# Nanobody substitutions against CoA pyrophosphatase

The target is CoA pyrophosphatase.

Target sequence: MSARSQLQQVIAKHRVSAGATQKLPNEWISMNVESNAVRKAAVLILFGSARDTALADGAQAQDLDLLFVERATTLRKHAGQIAFPGGGIDEEDSSVAAAALREAWEETGVDTNGIEVLGHLSETELPVSNFLVTPVLGWWHTESKVHAVDPAESAGVFRAPVAQLLDPKNRLTGVVQRNQQKFTSPAFEFEDRIIWGFTAIVLDRLFTELGWTRPWNTHRELQMA

Starting nanobody, numbered sequentially along the chain: QVQLVESGGGLVQAGGSLRLSCAASGRTSSIVEMAWFRRAPGKEREFVAAIILKNDSTYYTDSVKGRFTISRDHAKNTVSLQMNSLRPEDTAVYYCAAMSEAGRLSLLYDSWGQGTRVTVSA

Here is the predicted structure of the unmutated complex.
Amino acid sequence: MSARSQLQQVIAKHRVSAGATQKLPNEWISMNVESNAVRKAAVLILFGSARDTALADGAQAQDLDLLFVERATTLRKHAGQIAFPGGGIDEEDSSVAAAALREAWEETGVDTNGIEVLGHLSETELPVSNFLVTPVLGWWHTESKVHAVDPAESAGVFRAPVAQLLDPKNRLTGVVQRNQQKFTSPAFEFEDRIIWGFTAIVLDRLFTELGWTRPWNTHRELQMA
Amino acid sequence: QVQLVESGGGLVQAGGSLRLSCAASGRTSSIVEMAWFRRAPGKEREFVAAIILKNDSTYYTDSVKGRFTISRDHAKNTVSLQMNSLRPEDTAVYYCAAMSEAGRLSLLYDSWGQGTRVTVSA
């Protein structure tokens, strides 16, 4: 089964449970927020070609990469936060997909005409910031150059091969101490970067639903903040 | 770096009113959104209200709709929360929070105040 077909099956499962909000792990949940009081946001999980050739409909997971943005640095133990392109949904956005594409263009300069939206996943709560976040899945059939459009907003834009993100040697557990409590999340190491927190939780869940996740050492920990 | 200072908390009888203010200083030009959160005794911090600085769009949690109004002073870097028809369950420490352009990318409020206490007596 191709990666595209696997993605479409995951989207179909989320469509059946439309309106069901996914939650972060309990240790990450800080409060209940009623849905009509919560801000809506969209992020773009954009699958492109990790190969020298254009993205084909028959591509497998190891043929794909993902587009990330790196938050402009505030000094911490691990520089910057890694996120999917995305942001709040504006009144002018015609759909959650339109919001994700607009934010990706604004942040990276990507030509959205080269992106097919396959669908979206269920909303995920981000209660610490009062957002309901919809991950939108994109198929980058026609590549365009990308960069950090506003350096005050992001330190960089990069692509990470799915095969490297899935490699158990690059998998670890991020740990944060807050208010005398230990919080953990899945994490992905790529080229001196650590993808962790909300982004990694969403990505890890997606990879597991796709059946791509390989066994990895959940006891290999890294102190994040 | 953005610093936020809340003021206006105090003791008030049920049915009364208070106005909270939040003054922002430092690198304020990058702020895109401001919000109020609260923490009641024995509870986790919860969202109260937010205002988007680009267009003044506002959001409220259901329990405060019609009673609380978030607003800002365009000439100053201040955001206010007018709290009317106060109830004992509004008793909490109220925190001001700000989202910068970098925080927007991560969907996080990246600056927080120290909080101001509001006590509503029966």

All structures and outcomes here are computed predictions, and none has been checked by experiment.

## V32A

The starting nanobody cannot be placed reliably on the target, so V32 in its CDR1 has no known contacts. What does V32A do?

Predicted affinity is higher, and this candidate becomes the incumbent, the design that the next must beat. The nanobody now has a defined pose, but its A32 makes no consistent contact with the target, so direct interactions do not explain the gain.

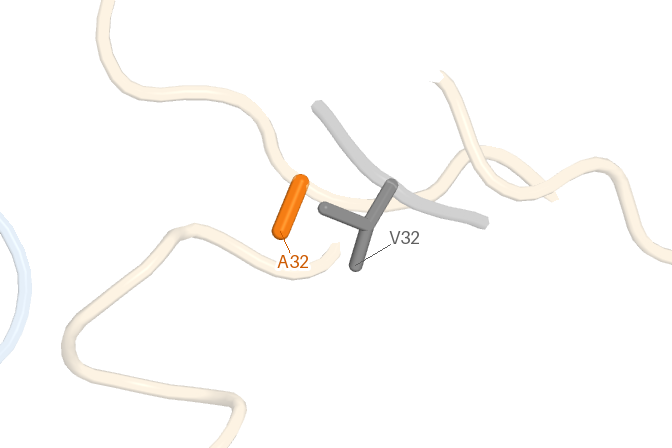
V32A, with no target residue near enough to draw; close-ups show old side chains in gray, new ones in orange and target residues in blue. Each close-up shows one of several predicted models, with close polar atoms joined by dashes; the description keeps to bonds found in a majority of the models.

## Y59D

Y59 in CDR2 rests against the target's R39. What happens when Y59D puts an acid there?

Predicted affinity is far lower, and the pose becomes uncertain. Although aspartate could pair with arginine, the tyrosine's broad ring probably provides packing that a short acid cannot.

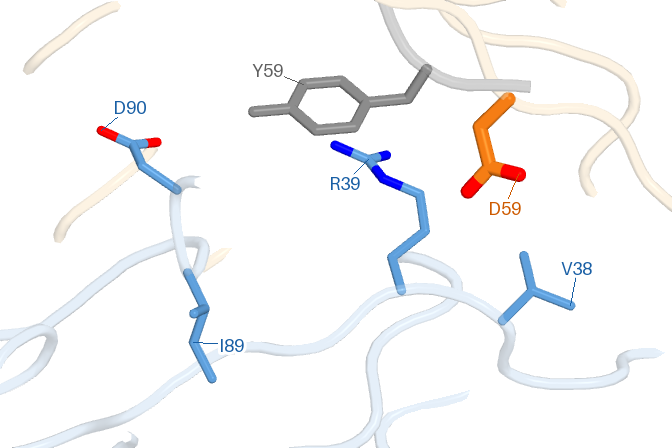
Y59D beside target residues V38, R39, I89 and D90.

## I52T, E101D, A102R and R104V

In CDR2, I52 grazes target R39. In CDR3, E101 lies near the like-charged target D150 and E153, A102 contacts target R71, and R104 forms salt bridges with target E103, E107 and E153. How do I52T, E101D, A102R and R104V fare together?

The candidate is inferior by the score and has no dependable pose. Valine cannot keep the salt bridges, a plausible cost, but the substitutions' separate effects are unresolved here.

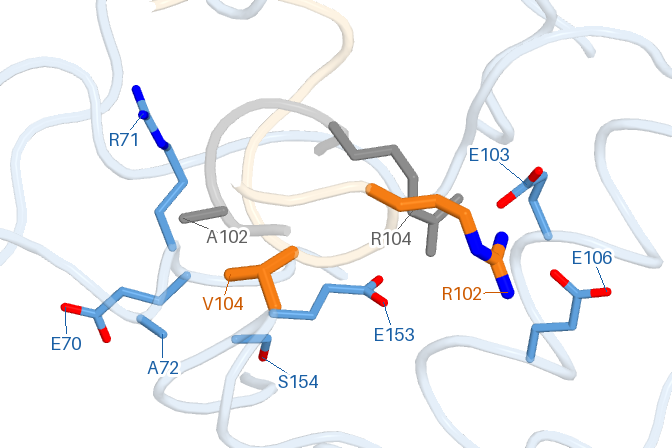
A102R and R104V laid onto the incumbent's pose, near target R71, E103, E106 and E153.

## L107P

L107 in CDR3 nestles among the target's A41, G87, L126, F131 and V133, and its backbone hydrogen-bonds to target S129. What follows from L107P?

It is predicted to diminish binding greatly, and no clear placement emerges. Proline likely fills this hydrophobic pocket poorly; it also constrains the loop and lacks a backbone amide hydrogen.

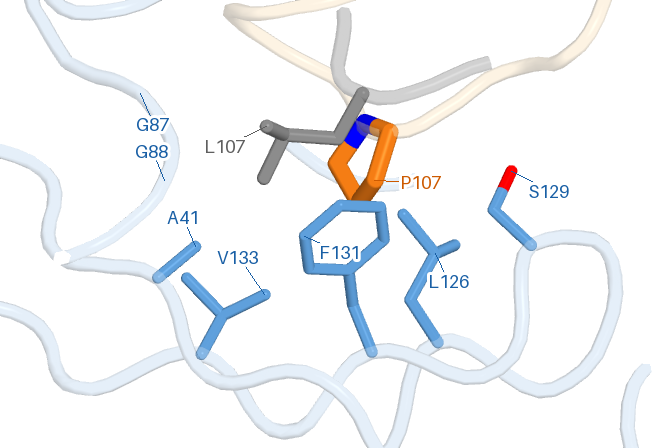
L107P overlaid on the incumbent's pose, among target A41, L126, S129, F131 and V133.

## D110E

D110 in CDR3 makes a salt bridge with target R71. Does D110E, which lengthens the acid by one carbon, matter?

It does: predicted affinity is lower, and the binding geometry is no longer clear. Since the charge is unchanged, the shorter side chain may position it better.

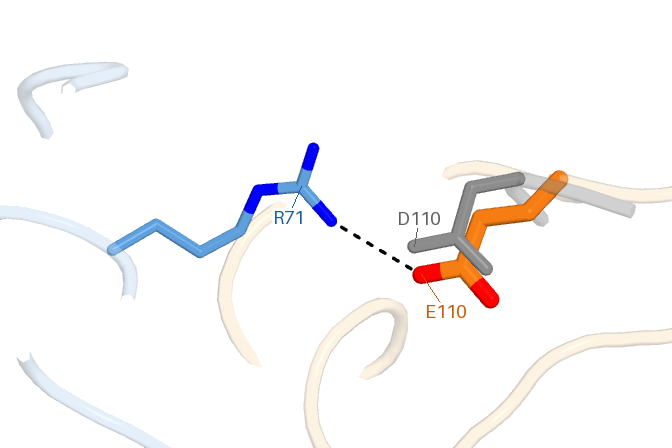
D110E next to target R71.

## A102V

The nanobody's A102 touches target R71 and hydrogen-bonds to it through the backbone. How does the branched side chain of A102V compare?

By the score it is inferior, with no trustworthy pose. Added bulk may hinder the backbone's close approach to the arginine.

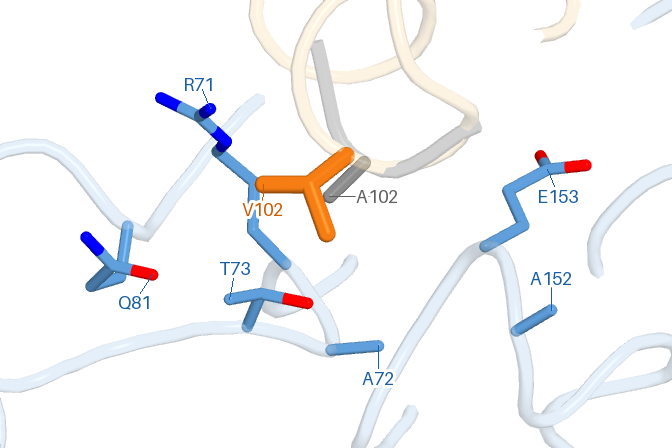
A102V superimposed on the incumbent's pose, near target R71, A72, Q81 and E153.

## A102R

What if the same alanine, lying against target R71, gains length and a positive charge through A102R alone?

This too is predicted to diminish binding, and the placement is uncertain. Repulsion from target R71 is possible, but crowding would account for both valine and arginine. The incumbent still carries only V32A.

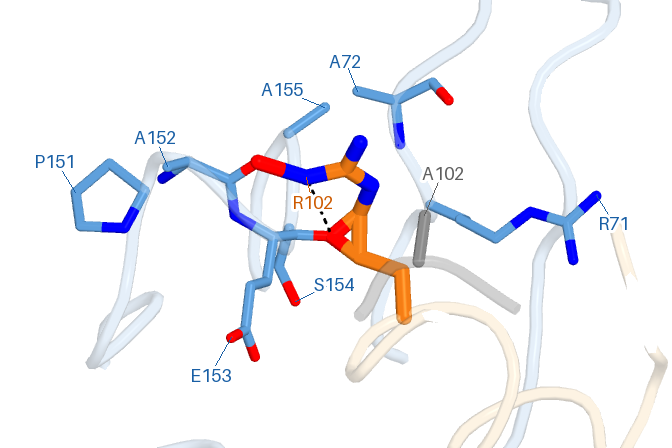
A102R with target R71, A72, A152 and E153.

## R104S

The nanobody's R104 pairs with the target's E103, E107 and E153. What is the effect of R104S?

Predicted affinity is lower, and the model settles on no pose. Serine is short and neutral, so it presumably leaves this acidic cluster without a countercharge.

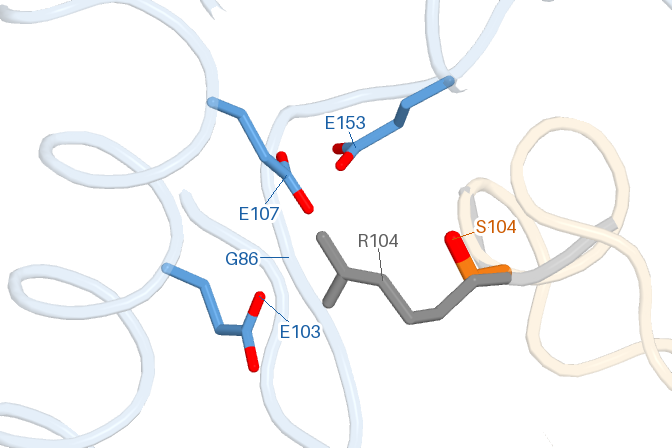
R104S laid onto the incumbent's pose, facing target G86, E103, E107 and E153.

## L105A

L105 in CDR3 lies against the target's V69, R71, E107, E153 and S154. What comes of trimming it with L105A?

The substitution is predicted to boost binding and joins the incumbent. A105 only brushes target V69, A83, F84, G86 and E107, but other nanobody residues gain: S30 hydrogen-bonds to target E153, R104 adds a salt bridge to target E106, and S106 meets target G80. The close like-charge approach of nanobody E101 to target E153 also disappears. A smaller residue may let the loop seat better.

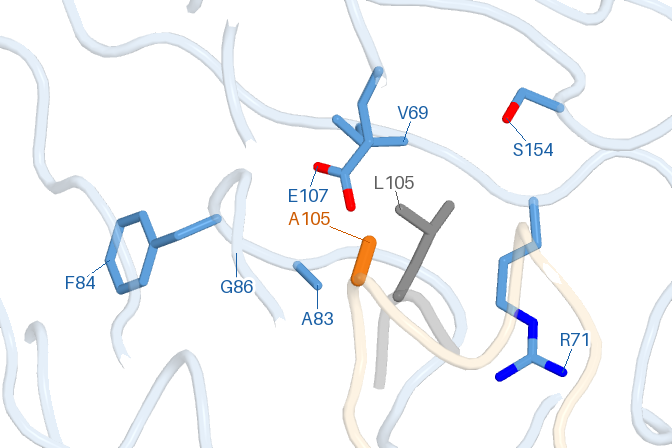
L105A amid target V69, R71, A83, F84, G86 and E107.

## E101R and G103S

The nanobody's E101 still rests on target E153, while its G103 skims target R71. Where do E101R and G103S leave the design?

The pair is superior by the score, and both are carried forward. R101 forms a salt bridge with target D150 and stays against target E153, while S103 hydrogen-bonds to target R71. Nanobody S30 loses its hydrogen bond, and D110 its packing against target R71. The new polar partnerships likely outweigh these losses, though neither substitution can be credited alone.

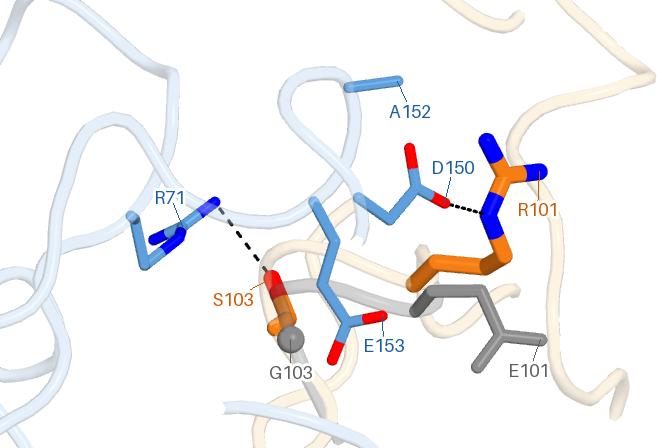
E101R and G103S with target R71, D150, A152 and E153.

## R101D and R104F

The nanobody's R101 pairs with target D150, and its R104 with target E103, E106, E107 and E153. How does the design respond to R101D with R104F?

Predicted affinity is much lower, and the candidate lacks a credible pose. Together the substitutions remove two positive charges and add a negative one at an acidic surface, which probably explains the loss.

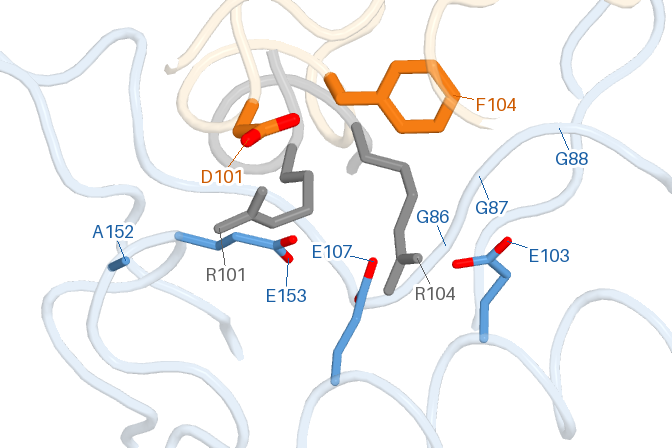
R101D and R104F near target G87, E103, E107 and E153.

## E33W and L107M

E33 in CDR1 has a salt bridge to target R39, and the nanobody's L107 occupies the pocket around target L126, F131 and V133. What do E33W and L107M bring?

They yield a candidate far inferior by the score, with its position unresolved. Tryptophan cannot form the salt bridge, and flexible methionine may fit the pocket less snugly than leucine. Either or both could be responsible.

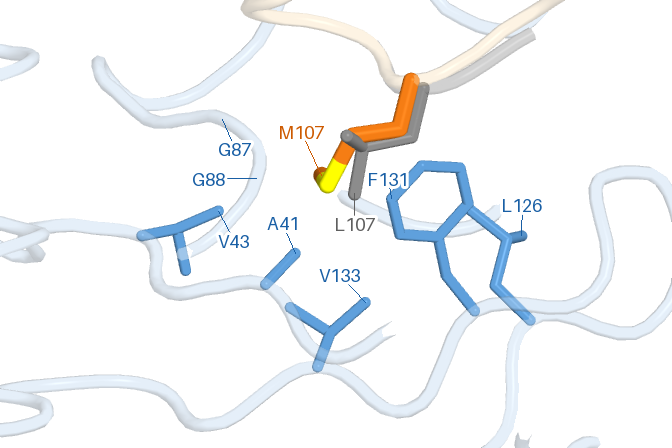
L107M among target A41, V43, L126, F131 and V133.

## L53W, N55L, R104K and S106M

In CDR2, L53 has no persistent target contact and N55 lightly touches target E92. In CDR3, R104 engages the target's glutamate cluster and S106 sits against target G80. What results from combining L53W, N55L, R104K and S106M?

Predicted affinity is higher, and all four enter the incumbent. W53 also lacks a persistent contact, but L55 leans on target E92, and M106 spreads across target E70, R71, Q81 and A83. K104 keeps salt bridges only to target E103 and E106 and lies near the like-charged target R102, while nanobody R27 gains a bridge to target E153. Broader packing with the positive charge retained is a plausible reason, though individual contributions are unknown.

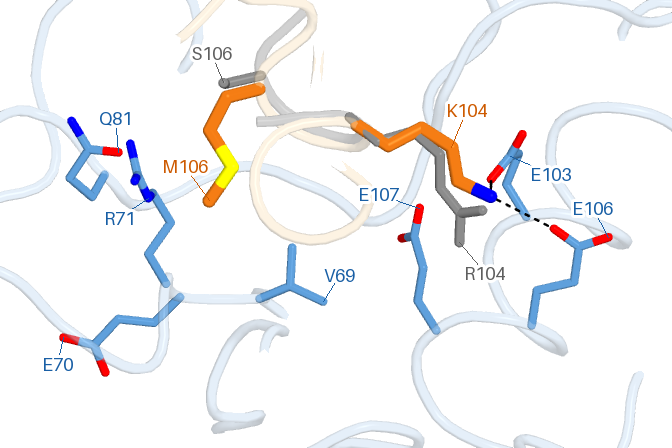
R104K and S106M beside target E70, R71, Q81, E103 and E106.

## Y59W, A105K, L108S and Y109L

The nanobody's Y59 lies on target R39 and its Y109 on target S129. Its A105 has glancing contacts around target V69 and E107, as does its L108 with target V128 and S129. How do Y59W, A105K, L108S and Y109L perform?

The set is predicted to diminish binding sharply, leaving no reliable pose, and the incumbent stays. Lysine may crowd a site suited to alanine, and replacing both tyrosines may disturb packing, but the cause cannot be isolated.

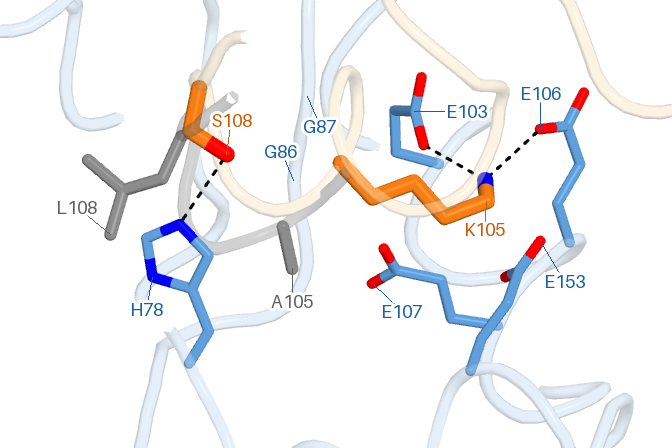
A105K and L108S, with target H78, G86, E103, E106 and E107.

## A105L

The nanobody's A105 makes only faint contact with target V69, A83, F84, G86 and E107. With its neighbors now changed, what does restoring leucine through A105L do?

Predicted affinity is lower, so alanine remains. L105 presses against target V69, E107, E153 and S154, and the pose shifts. Nanobody R45 gains a hydrogen bond to the backbone of target V128, T61 meets target A37, and K104 pairs with target E107. However, nanobody R27 and A102 lose their interactions with target E153, and L55 its packing on target E92. As before, bulk here seems to cost contacts elsewhere.

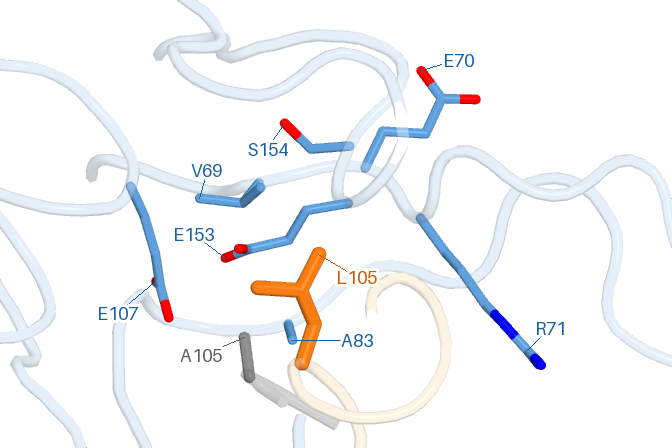
A105L among target V69, R71, E107, E153 and S154.

## The resulting design

The best design carries V32A, L53W, N55L, E101R, G103S, R104K, L105A and S106M. It is far superior to the start by the score, and its interface is predicted with moderate confidence.

Final sequence: QVQLVESGGGLVQAGGSLRLSCAASGRTSSIAEMAWFRRAPGKEREFVAAIIWKLDSTYYTDSVKGRFTISRDHAKNTVSLQMNSLRPEDTAVYYCAAMSRASKAMLLYDSWGQGTRVTVSA

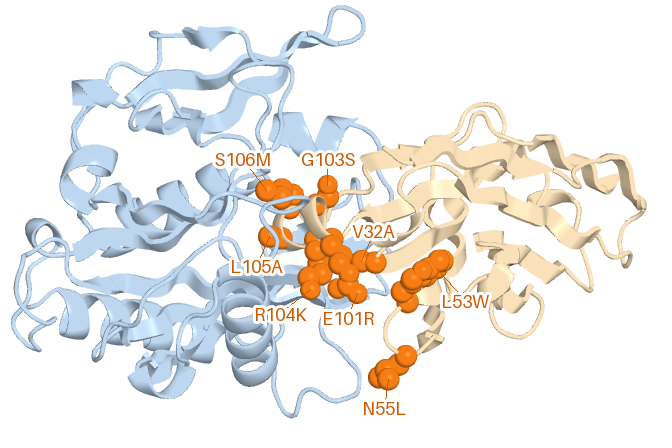
The final complex, with the target pale blue, the nanobody pale orange and side chains that differ from the start as orange spheres.

## What does this target want from a binder?

The predictions favor a CDR3 that combines hydrophobic packing with positive charge. Binder L107 fills the pocket lined by target A41, L126, F131 and V133, while arginine or lysine at binder position 104 meets the acidic helix bearing target E103 and E106. Binder R101, S103 and M106 also belong to the favored design, though each was tested only in combination.

Around this core, the modelled interface pairs binder D110 with target R71, binder E33 and Y59 with target R39, binder R27 with target E153, and binder K54 with target D90 and E106. The nanobody's framework adds packing through F47, against target V38 and N130.

Alanine is preferred at binder positions 32, 102 and 105. The predictions argue against bulk at 102 or 105, an uncharged residue at 104, proline at 107, aspartate at 59 and a longer acid at 110.